The HMG box domain-containing protein of Rhizophagus irregularis poses a problem of mixed chemistry. Its largely helical site sets aromatic and aliphatic side chains among acidic and basic ones, and a binder has to accommodate both kinds of surface at once.

Target sequence: MQEIIEANRRTLRENIDQNRLEFFPPPTLDPVITLDRLSYVNRRHPRNKSVTGFGILRYYVSLQGQIINCDEAVVGRVATEVWKSATAAEKRDYTNLSNQVKALIASQNRS

Starting antibody Fv: VH: QVQLVQSGAEVKKPGASVKVSCKAFGYTFTEYEIHWVRQAPGQGLEWVGWIHMSYPITNYAQKFQGRVTMTRDTSISTAYMELSRLRSDDTAVYYCARKRVVRNRFEIWGQGTMVTVSS VL: DIQMTQSPSSVSASVGDRVTIACRASESIREALNWYQQRPGKAPQLLIYAASKLASGVPSRFSGSGSGTDFTLTINSLQPEDFATYYCQQMLGSSITFGGGTKLEIK

The two are predicted to dock like this:
Amino acid sequence: MQEIIEANRRTLRENIDQNRLEFFPPPTLDPVITLDRLSYVNRRHPRNKSVTGFGILRYYVSLQGQIINCDEAVVGRVATEVWKSATAAEKRDYTNLSNQVKALIASQNRS
Amino acid sequence: QVQLVQSGAEVKKPGASVKVSCKAFGYTFTEYEIHWVRQAPGQGLEWVGWIHMSYPITNYAQKFQGRVTMTRDTSISTAYMELSRLRSDDTAVYYCARKRVVRNRFEIWGQGTMVTVSS
Amino acid sequence: DIQMTQSPSSVSASVGDRVTIACRASESIREALNWYQQRPGKAPQLLIYAASKLASGVPSRFSGSGSGTDFTLTINSLQPEDFATYYCQQMLGSSITFGGGTKLEIK
């Protein structure tokens, strides 16, 4: 059991590291597409506080985790590791995107 | 082995609509997009838009806004593109292509559907 | 939209030649550039992704380079099956755009 979890963690992490350009920058820089993806997958309206750069990265890591059948704990651990090892520039792409998504949510709420 | 199979050629008059289908075979996942790309005779490739196969999310190129509708039937793994108010410059081969959300590239293409718009 | 400009629009070359095709984006697309090969009467096929990574099954005589706005596809030692049209494509923007194509013909 523990050996399978560690094997899945290593496999997911290595896949992301070998394909870093698929995650940095994010798959899209469009905040409308990003909001749609986050809203539909979570089946609820995101709030400004809940949209973070890490949260967007974790979502994309989760899609890769589904391909190799990783559980949520493995996904969360790998996303945390990838985020911590990311450069300031790499993180900025995600935090800038999250801020644009927050601005979009705020704009939609005033309508 | 993943494969996309498209509906057959169509001949339409100006002002009509056309609906092209793209059926996926060999899939075990539903987390992908079907993109539509057209190519007029002797011309280059032009992106039309995409639809997500699991969620009702679409994205259309600005040029086609208001004339294109993309739908899907998840029970038969089939995506559709409908183009309305056809004109002669819509004559093209229409391709579907698969893209996984994370992988920004078209790895798998359908065979293409010729749509001819003529009087 | 991000415009993609390919040059040249056509190239005549012989088997064994080295060919270079250029693609320029109207604004930085970082490394979000793909190359496709299209043989006559066939659907396009992925050749290069992320500017420089070979797609599965693509021969090593193909290579891609560049980042930002200027990109290059190089074909070393042309083979008969390489005579086709080549398209670059960006996927960083909200819309997806292709270059106008470069037709590679036998001399």

All structures and outcomes here are computed predictions, with no affinity measurements behind them. Binder residues are marked VH or VL, and numbering runs sequentially along each chain, without an antibody numbering scheme. Each mutant is made from, and compared with, the parent sequence, meaning the best design so far.

Problem. VH W50M replaces a CDR-H2 tryptophan that rests against target I33. Where does this mutant land relative to the parent sequence?

Solution. Below it in predicted binding. Methionine finds no lasting contact, and although VH E31 now meets target L63 and VH I57 meets target R37, these do not compensate. The broad indole ring probably covers target I33 better than a thin, flexible chain can.

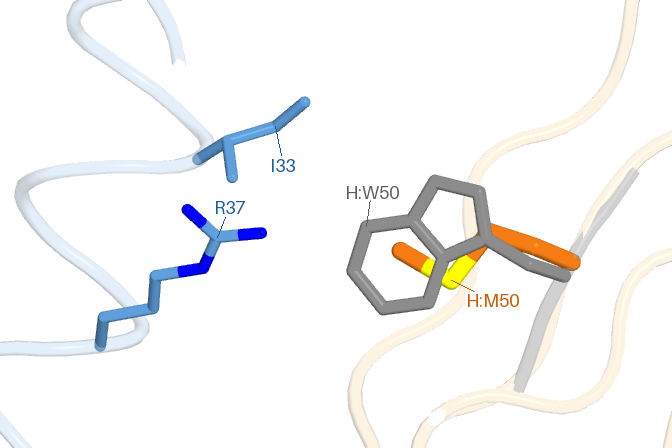
VH W50M near target I33 and R37, with the old side chain gray, the new one orange and target residues blue. Only one of the repeated predictions is pictured each time, with dashes for its possible hydrogen bonds; the discussion ignores those that don't recur across predictions.

Problem. VH P56V changes a CDR-H2 proline lying against target Y40, and VH R100L changes a CDR-H3 arginine lying against target I67. Can this mutant out-bind the parent sequence?

Solution. No, it is predicted to tie, and neither substitution is kept. Valine loses target Y40, leucine only grazes target I67, and VH V101 leaves target R37. Relief of repulsion between VH K99 and target R37, plus a backbone hydrogen bond from VH N104 to target E22, may offset these losses.

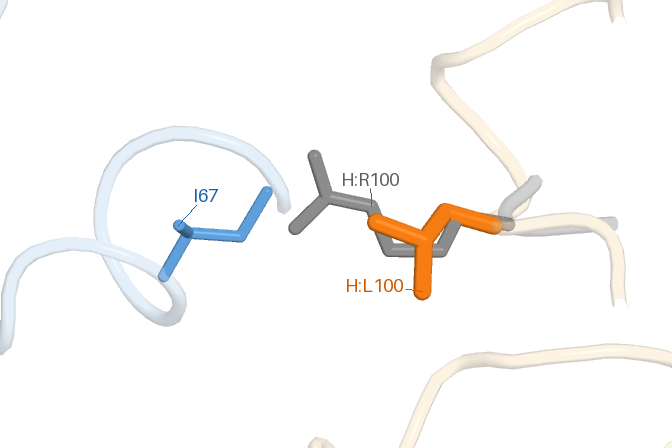
VH R100L beside target I67.

Problem. VH F29S replaces a CDR-H1 phenylalanine that just brushes target Q66. What is the expected affinity change?

Solution. None to speak of, so the parent sequence stands. Serine makes no stable contact, and the ring apparently contributes little to the interface.

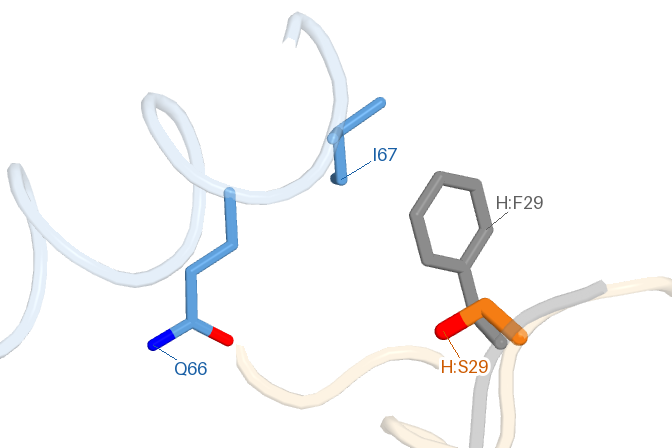
VH F29S beside target Q66 and I67.

Problem. VH H52D replaces a CDR-H2 histidine that has no consistent partner on the target. Does it reduce the binder's hold?

Solution. No, the predicted hold becomes firmer, and this mutant becomes the parent sequence. Aspartate forms a salt bridge with target R37, while VH K99 no longer crowds that positive charge. VH E31 also gains contact with target L63, and VH I57 with target R37. A second carboxylate, alongside VH E33, likely suits an arginine enclosed by the interface.

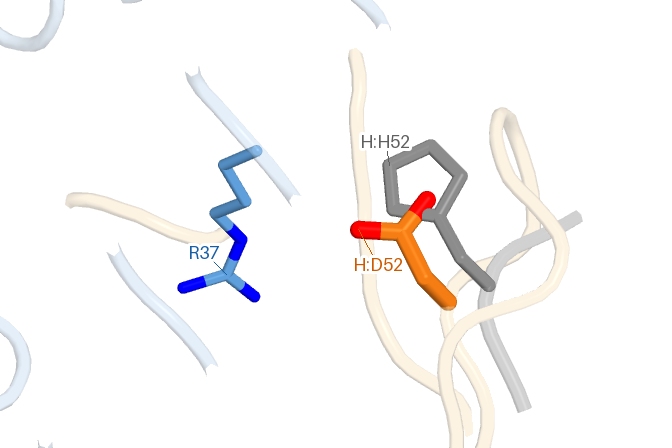
VH H52D beside target R37.

Problem. VH Y55V and VH I57W both alter CDR-H2, where the tyrosine contacts target Y40 and V41 and the isoleucine contacts target D36, R37 and Y40. Is binding tightened or loosened?

Solution. Greatly loosened, by the look of the prediction. No reliable bound arrangement emerges, so new contacts cannot be described. Shrinking one side chain while enlarging its neighbor may spoil the fit around target Y40, but neither substitution can be blamed alone.

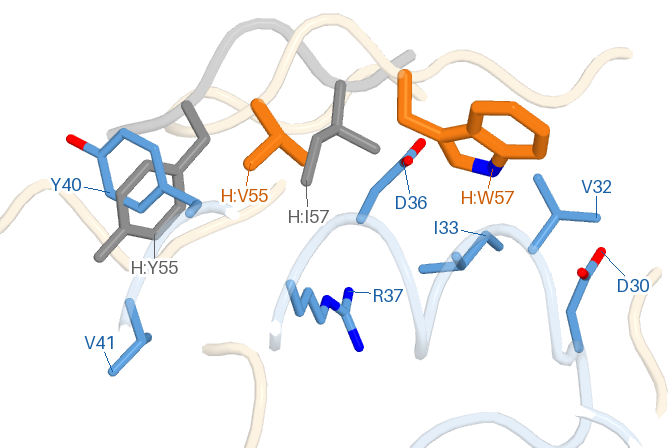
VH Y55V and I57W near target residues including D36, R37, Y40 and V41.

Problem. VL L92G and VL S94G alter CDR-L3, where the leucine lightly touches target P25 and L29 and the serine hydrogen-bonds to target D30. Where does this mutant land relative to the parent sequence?

Solution. Below it, as modelled. Neither glycine keeps a contact. Losing the side chains probably costs both packing and polar bonding, and two more glycines may make the loop harder to order.

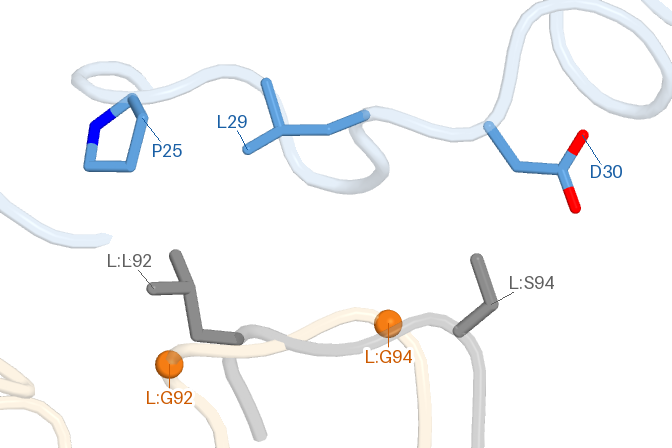
VL L92G and S94G near target P25, L29 and D30.

Problem. VH R103T and VH R105K replace two CDR-H3 arginines. The first skims target N15 and E22, and the second forms a salt bridge with target E22. Can this mutant out-bind the parent sequence?

Solution. No, the computed result is a tie, and the parent sequence stays. Threonine sits against target E22 and lysine preserves the salt bridge, while VH E31 loses target L63. Retaining the charge pair plausibly explains the tolerance.

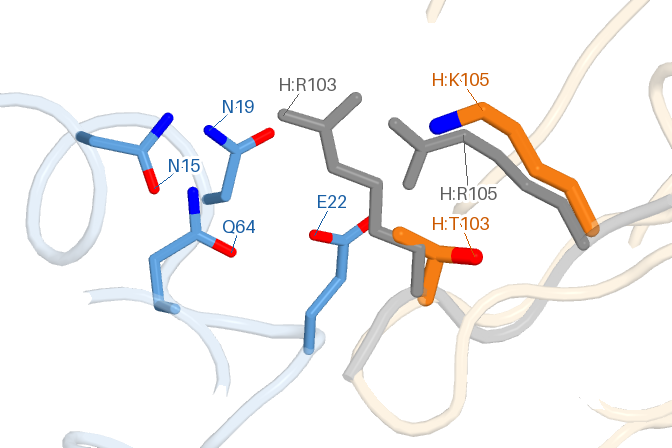
VH R103T and R105K near target N15, N19, E22 and Q64.

Problem. VH R103L replaces the arginine skimming target N15 and E22. VL R30K replaces a CDR-L1 arginine that lies against target P25 and pairs with target D93. What is the expected affinity change?

Solution. A decrease. Leucine contacts target E22, and lysine keeps the salt bridge to target D93 but loses target P25. VH E31 also loses target L63. Reduced packing or a nonpolar group beside an acid could be responsible, and this mutant cannot separate them.

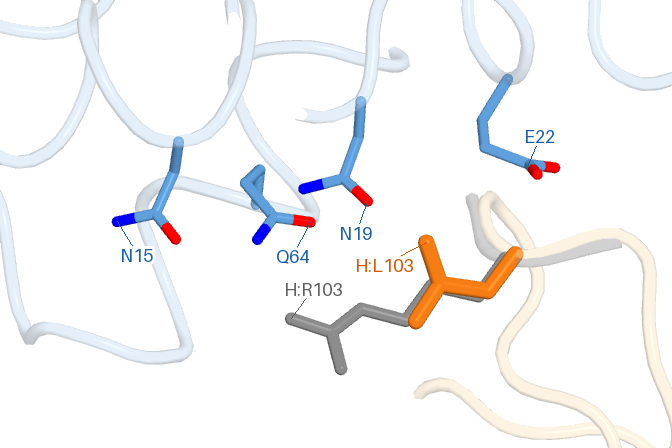
VH R103L near target N15, N19, E22 and Q64.

Problem. VH D52R replaces the CDR-H2 aspartate paired with target R37. Does it reduce the binder's hold?

Solution. Yes, the predicted hold is sharply reduced. The new arginine hydrogen-bonds to target Y59, but the salt bridge disappears and VH K99 again sits close to target R37. VH E31, W50 and Y55 lose target L63, I33 and V41, respectively. Clustered positive charges probably unsettle the surrounding packing.

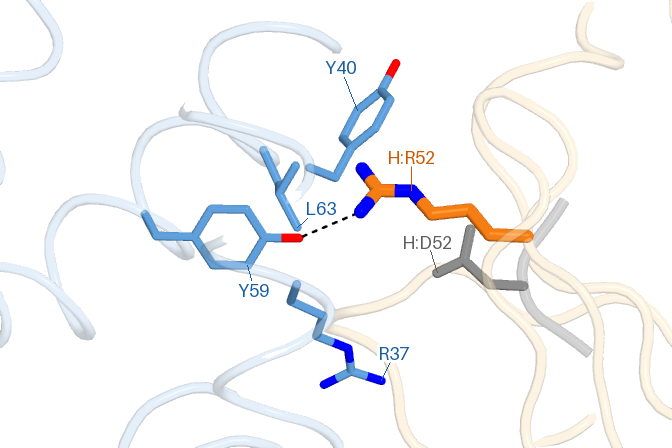
VH D52R near target R37, Y40, Y59 and L63.

Problem. VH F29S in CDR-H1 comes with VL M91H in CDR-L3. Neither old residue has a persistent target contact in the current parent sequence. Is binding tightened or loosened?

Solution. Tightened, according to the prediction, and both substitutions carry forward. Neither new residue engages the target, though VH R100 gains contact with target I67. Direct contacts do not explain the gain, so an effect on loop shape is possible. The earlier tie for VH F29S hints at VL M91H or the combination, but that comparison involves a different parent sequence.

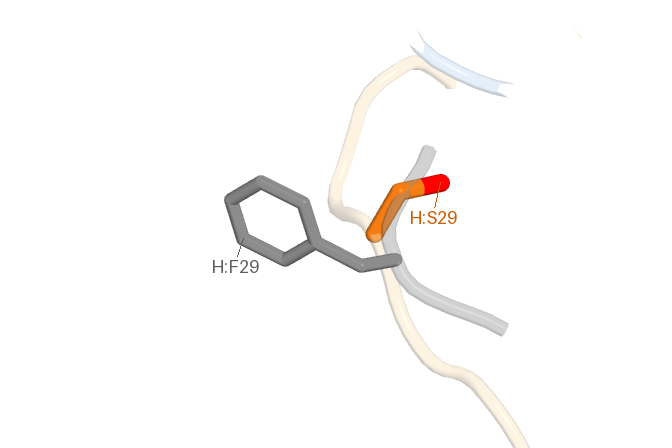
VH F29S, with no target residue near enough to be drawn.

Problem. VH V102Y replaces a CDR-H3 valine nestled against target F23, Y60 and L63. VL S94K replaces the serine that touches and hydrogen-bonds to target D30. Where does this mutant land relative to the parent sequence?

Solution. Below it in predicted binding. Tyrosine keeps target F23 and L63 and hydrogen-bonds to target Q64, but loses target Y60. Lysine forms a salt bridge with target D30, while the VH N104 backbone loses its bond to target E22. The new polar bonds may not repay a poorer hydrophobic fit, although either substitution could carry the cost.

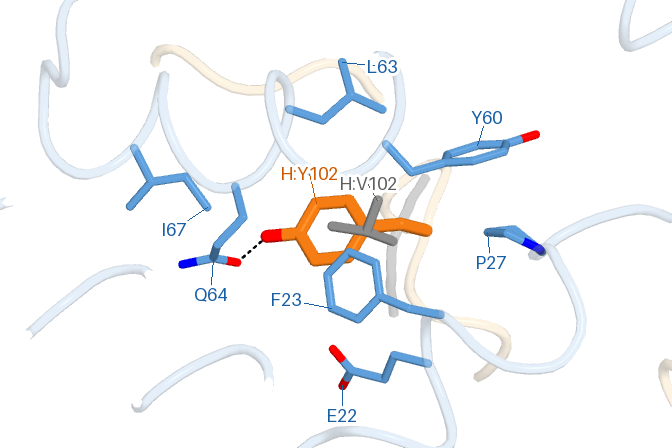
VH V102Y among target residues including F23, Y60, L63 and Q64.

Problem. VH R100L replaces the arginine lying against target I67, and VL Y49H replaces a framework tyrosine in glancing contact with target N19 and E22. Can this mutant out-bind the parent sequence?

Solution. Yes, it is predicted to, and it becomes the parent sequence. Leucine has no stable contact and histidine only brushes target E22. However, VH T30 now hydrogen-bonds to target Q66 and the backbone of target L63, and rests against target I67. VH N104 and VL K53 lose bonds to the target backbone at P27 and Q18, respectively. The pair may let CDR-H1 settle closer, but neither substitution earns the credit alone.

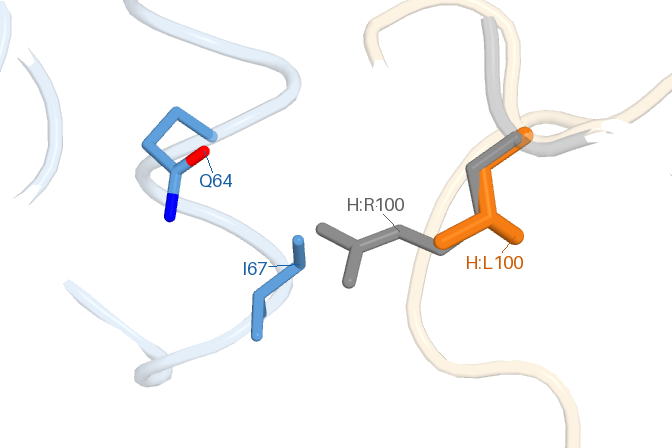
VH R100L near target Q64 and I67.

Problem. VH S29G replaces a serine grazing target Q66 and I67, and VH D52I replaces the aspartate paired with target R37. What is the expected affinity change?

Solution. A large decrease. Glycine has no steady partner and isoleucine hardly reaches target R37. VH T30 loses both hydrogen bonds and VH V101 loses target R37, though VH N104 gains a bond to target E22. The missing salt bridge is a likely cause, consistent with the other substitutions at VH 52, but the glycine may also disturb CDR-H1.

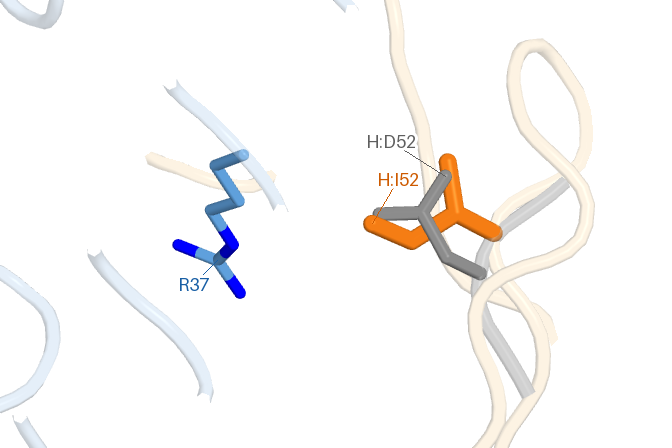
VH D52I beside target R37.

Problem. VH W50D replaces the tryptophan against target I33, and VL E31D shortens a CDR-L1 glutamate that just reaches target L21. Do they reduce the binder's hold?

Solution. Yes, the predicted hold is far weaker, with no dependable bound structure to inspect. Loss of the indole is a reasonable suspect given VH W50M, though a contribution from VL E31D cannot be excluded.

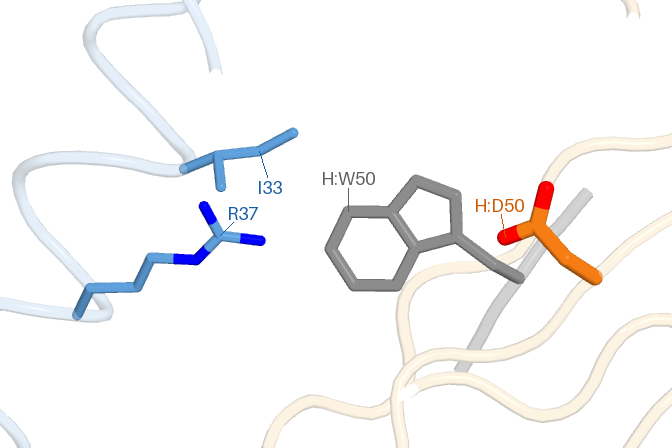
VH W50D near target I33 and R37.

Problem. VL S94N replaces the CDR-L3 serine that contacts and hydrogen-bonds to target D30. Is binding tightened or loosened?

Solution. Seemingly neither, as computed, so serine stays. Asparagine remains against target D30 without the hydrogen bond. That bond may be worth little, perhaps because water can satisfy the same groups.

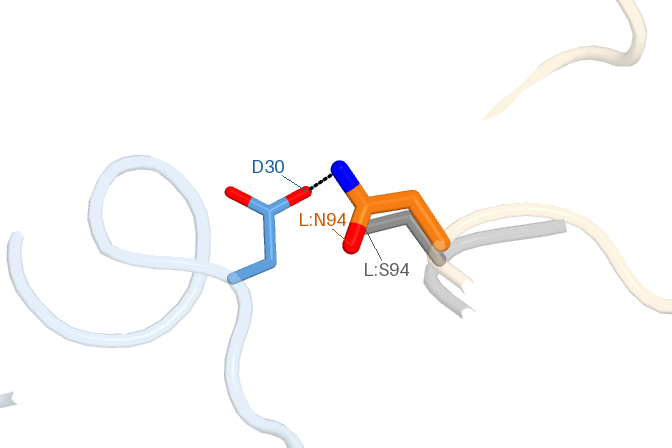
VL S94N beside target D30.

Problem. VH R103K replaces an arginine that now lies against target E22 and hydrogen-bonds to target Q64. VL E31K reverses the charge of the glutamate brushing target L21. Where does this mutant land relative to the parent sequence?

Solution. On par in predicted binding, and it is not kept. VH K103 forms a salt bridge with target E22 but gives up target Q64, and VL K31 settles against target L21. VH N104 trades its bond to target E22 for one to the backbone of target P27. These exchanges appear to balance.

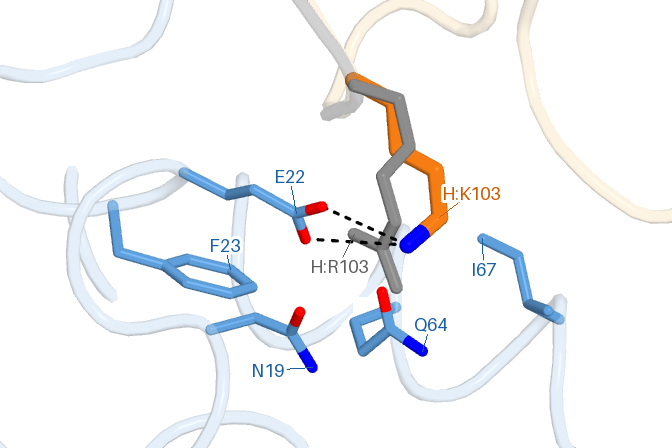
VH R103K near target residues including E22 and Q64.

The best design overall carries VH F29S, H52D and R100L with VL Y49H and M91H, and is predicted to bind far better than the starting Fv.

Final sequence: VH: QVQLVQSGAEVKKPGASVKVSCKAFGYTSTEYEIHWVRQAPGQGLEWVGWIDMSYPITNYAQKFQGRVTMTRDTSISTAYMELSRLRSDDTAVYYCARKLVVRNRFEIWGQGTMVTVSS VL: DIQMTQSPSSVSASVGDRVTIACRASESIREALNWYQQRPGKAPQLLIHAASKLASGVPSRFSGSGSGTDFTLTINSLQPEDFATYYCQQHLGSSITFGGGTKLEIK

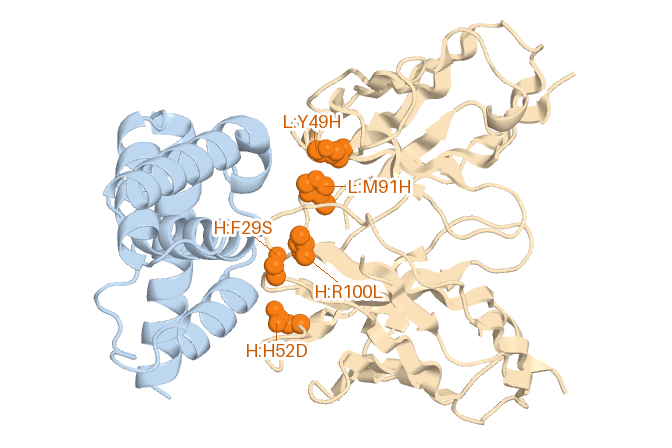
The final complex, with the target pale blue, the binder pale orange and side chains that differ from the start as orange spheres.

The predictions favor negative charge around target R37, supplied by VH E33 and D52, within a ring of close packing. They favor the aromatic VH W50 against target I33, VH Y55 and I57 around target Y40, and compact hydrophobic residues at VH 101 and 102 against target Y60 and L63.

Farther out, the favored design pairs VH R105 with target E22 and VL R30 with target D93, while VH T30 hydrogen-bonds to target L63 and Q66. VH 103 and VL 31 tolerate some variation, and VL 94 accepts serine or asparagine.

The predictions argue against a basic residue at VH 52 and against giving up the tryptophan at VH 50. With less certainty, because the substitutions come in pairs, they also discourage a nonpolar residue at VH 52, redistributing bulk between VH 55 and 57, a large ring at VH 102, and glycines at VL 92 and 94.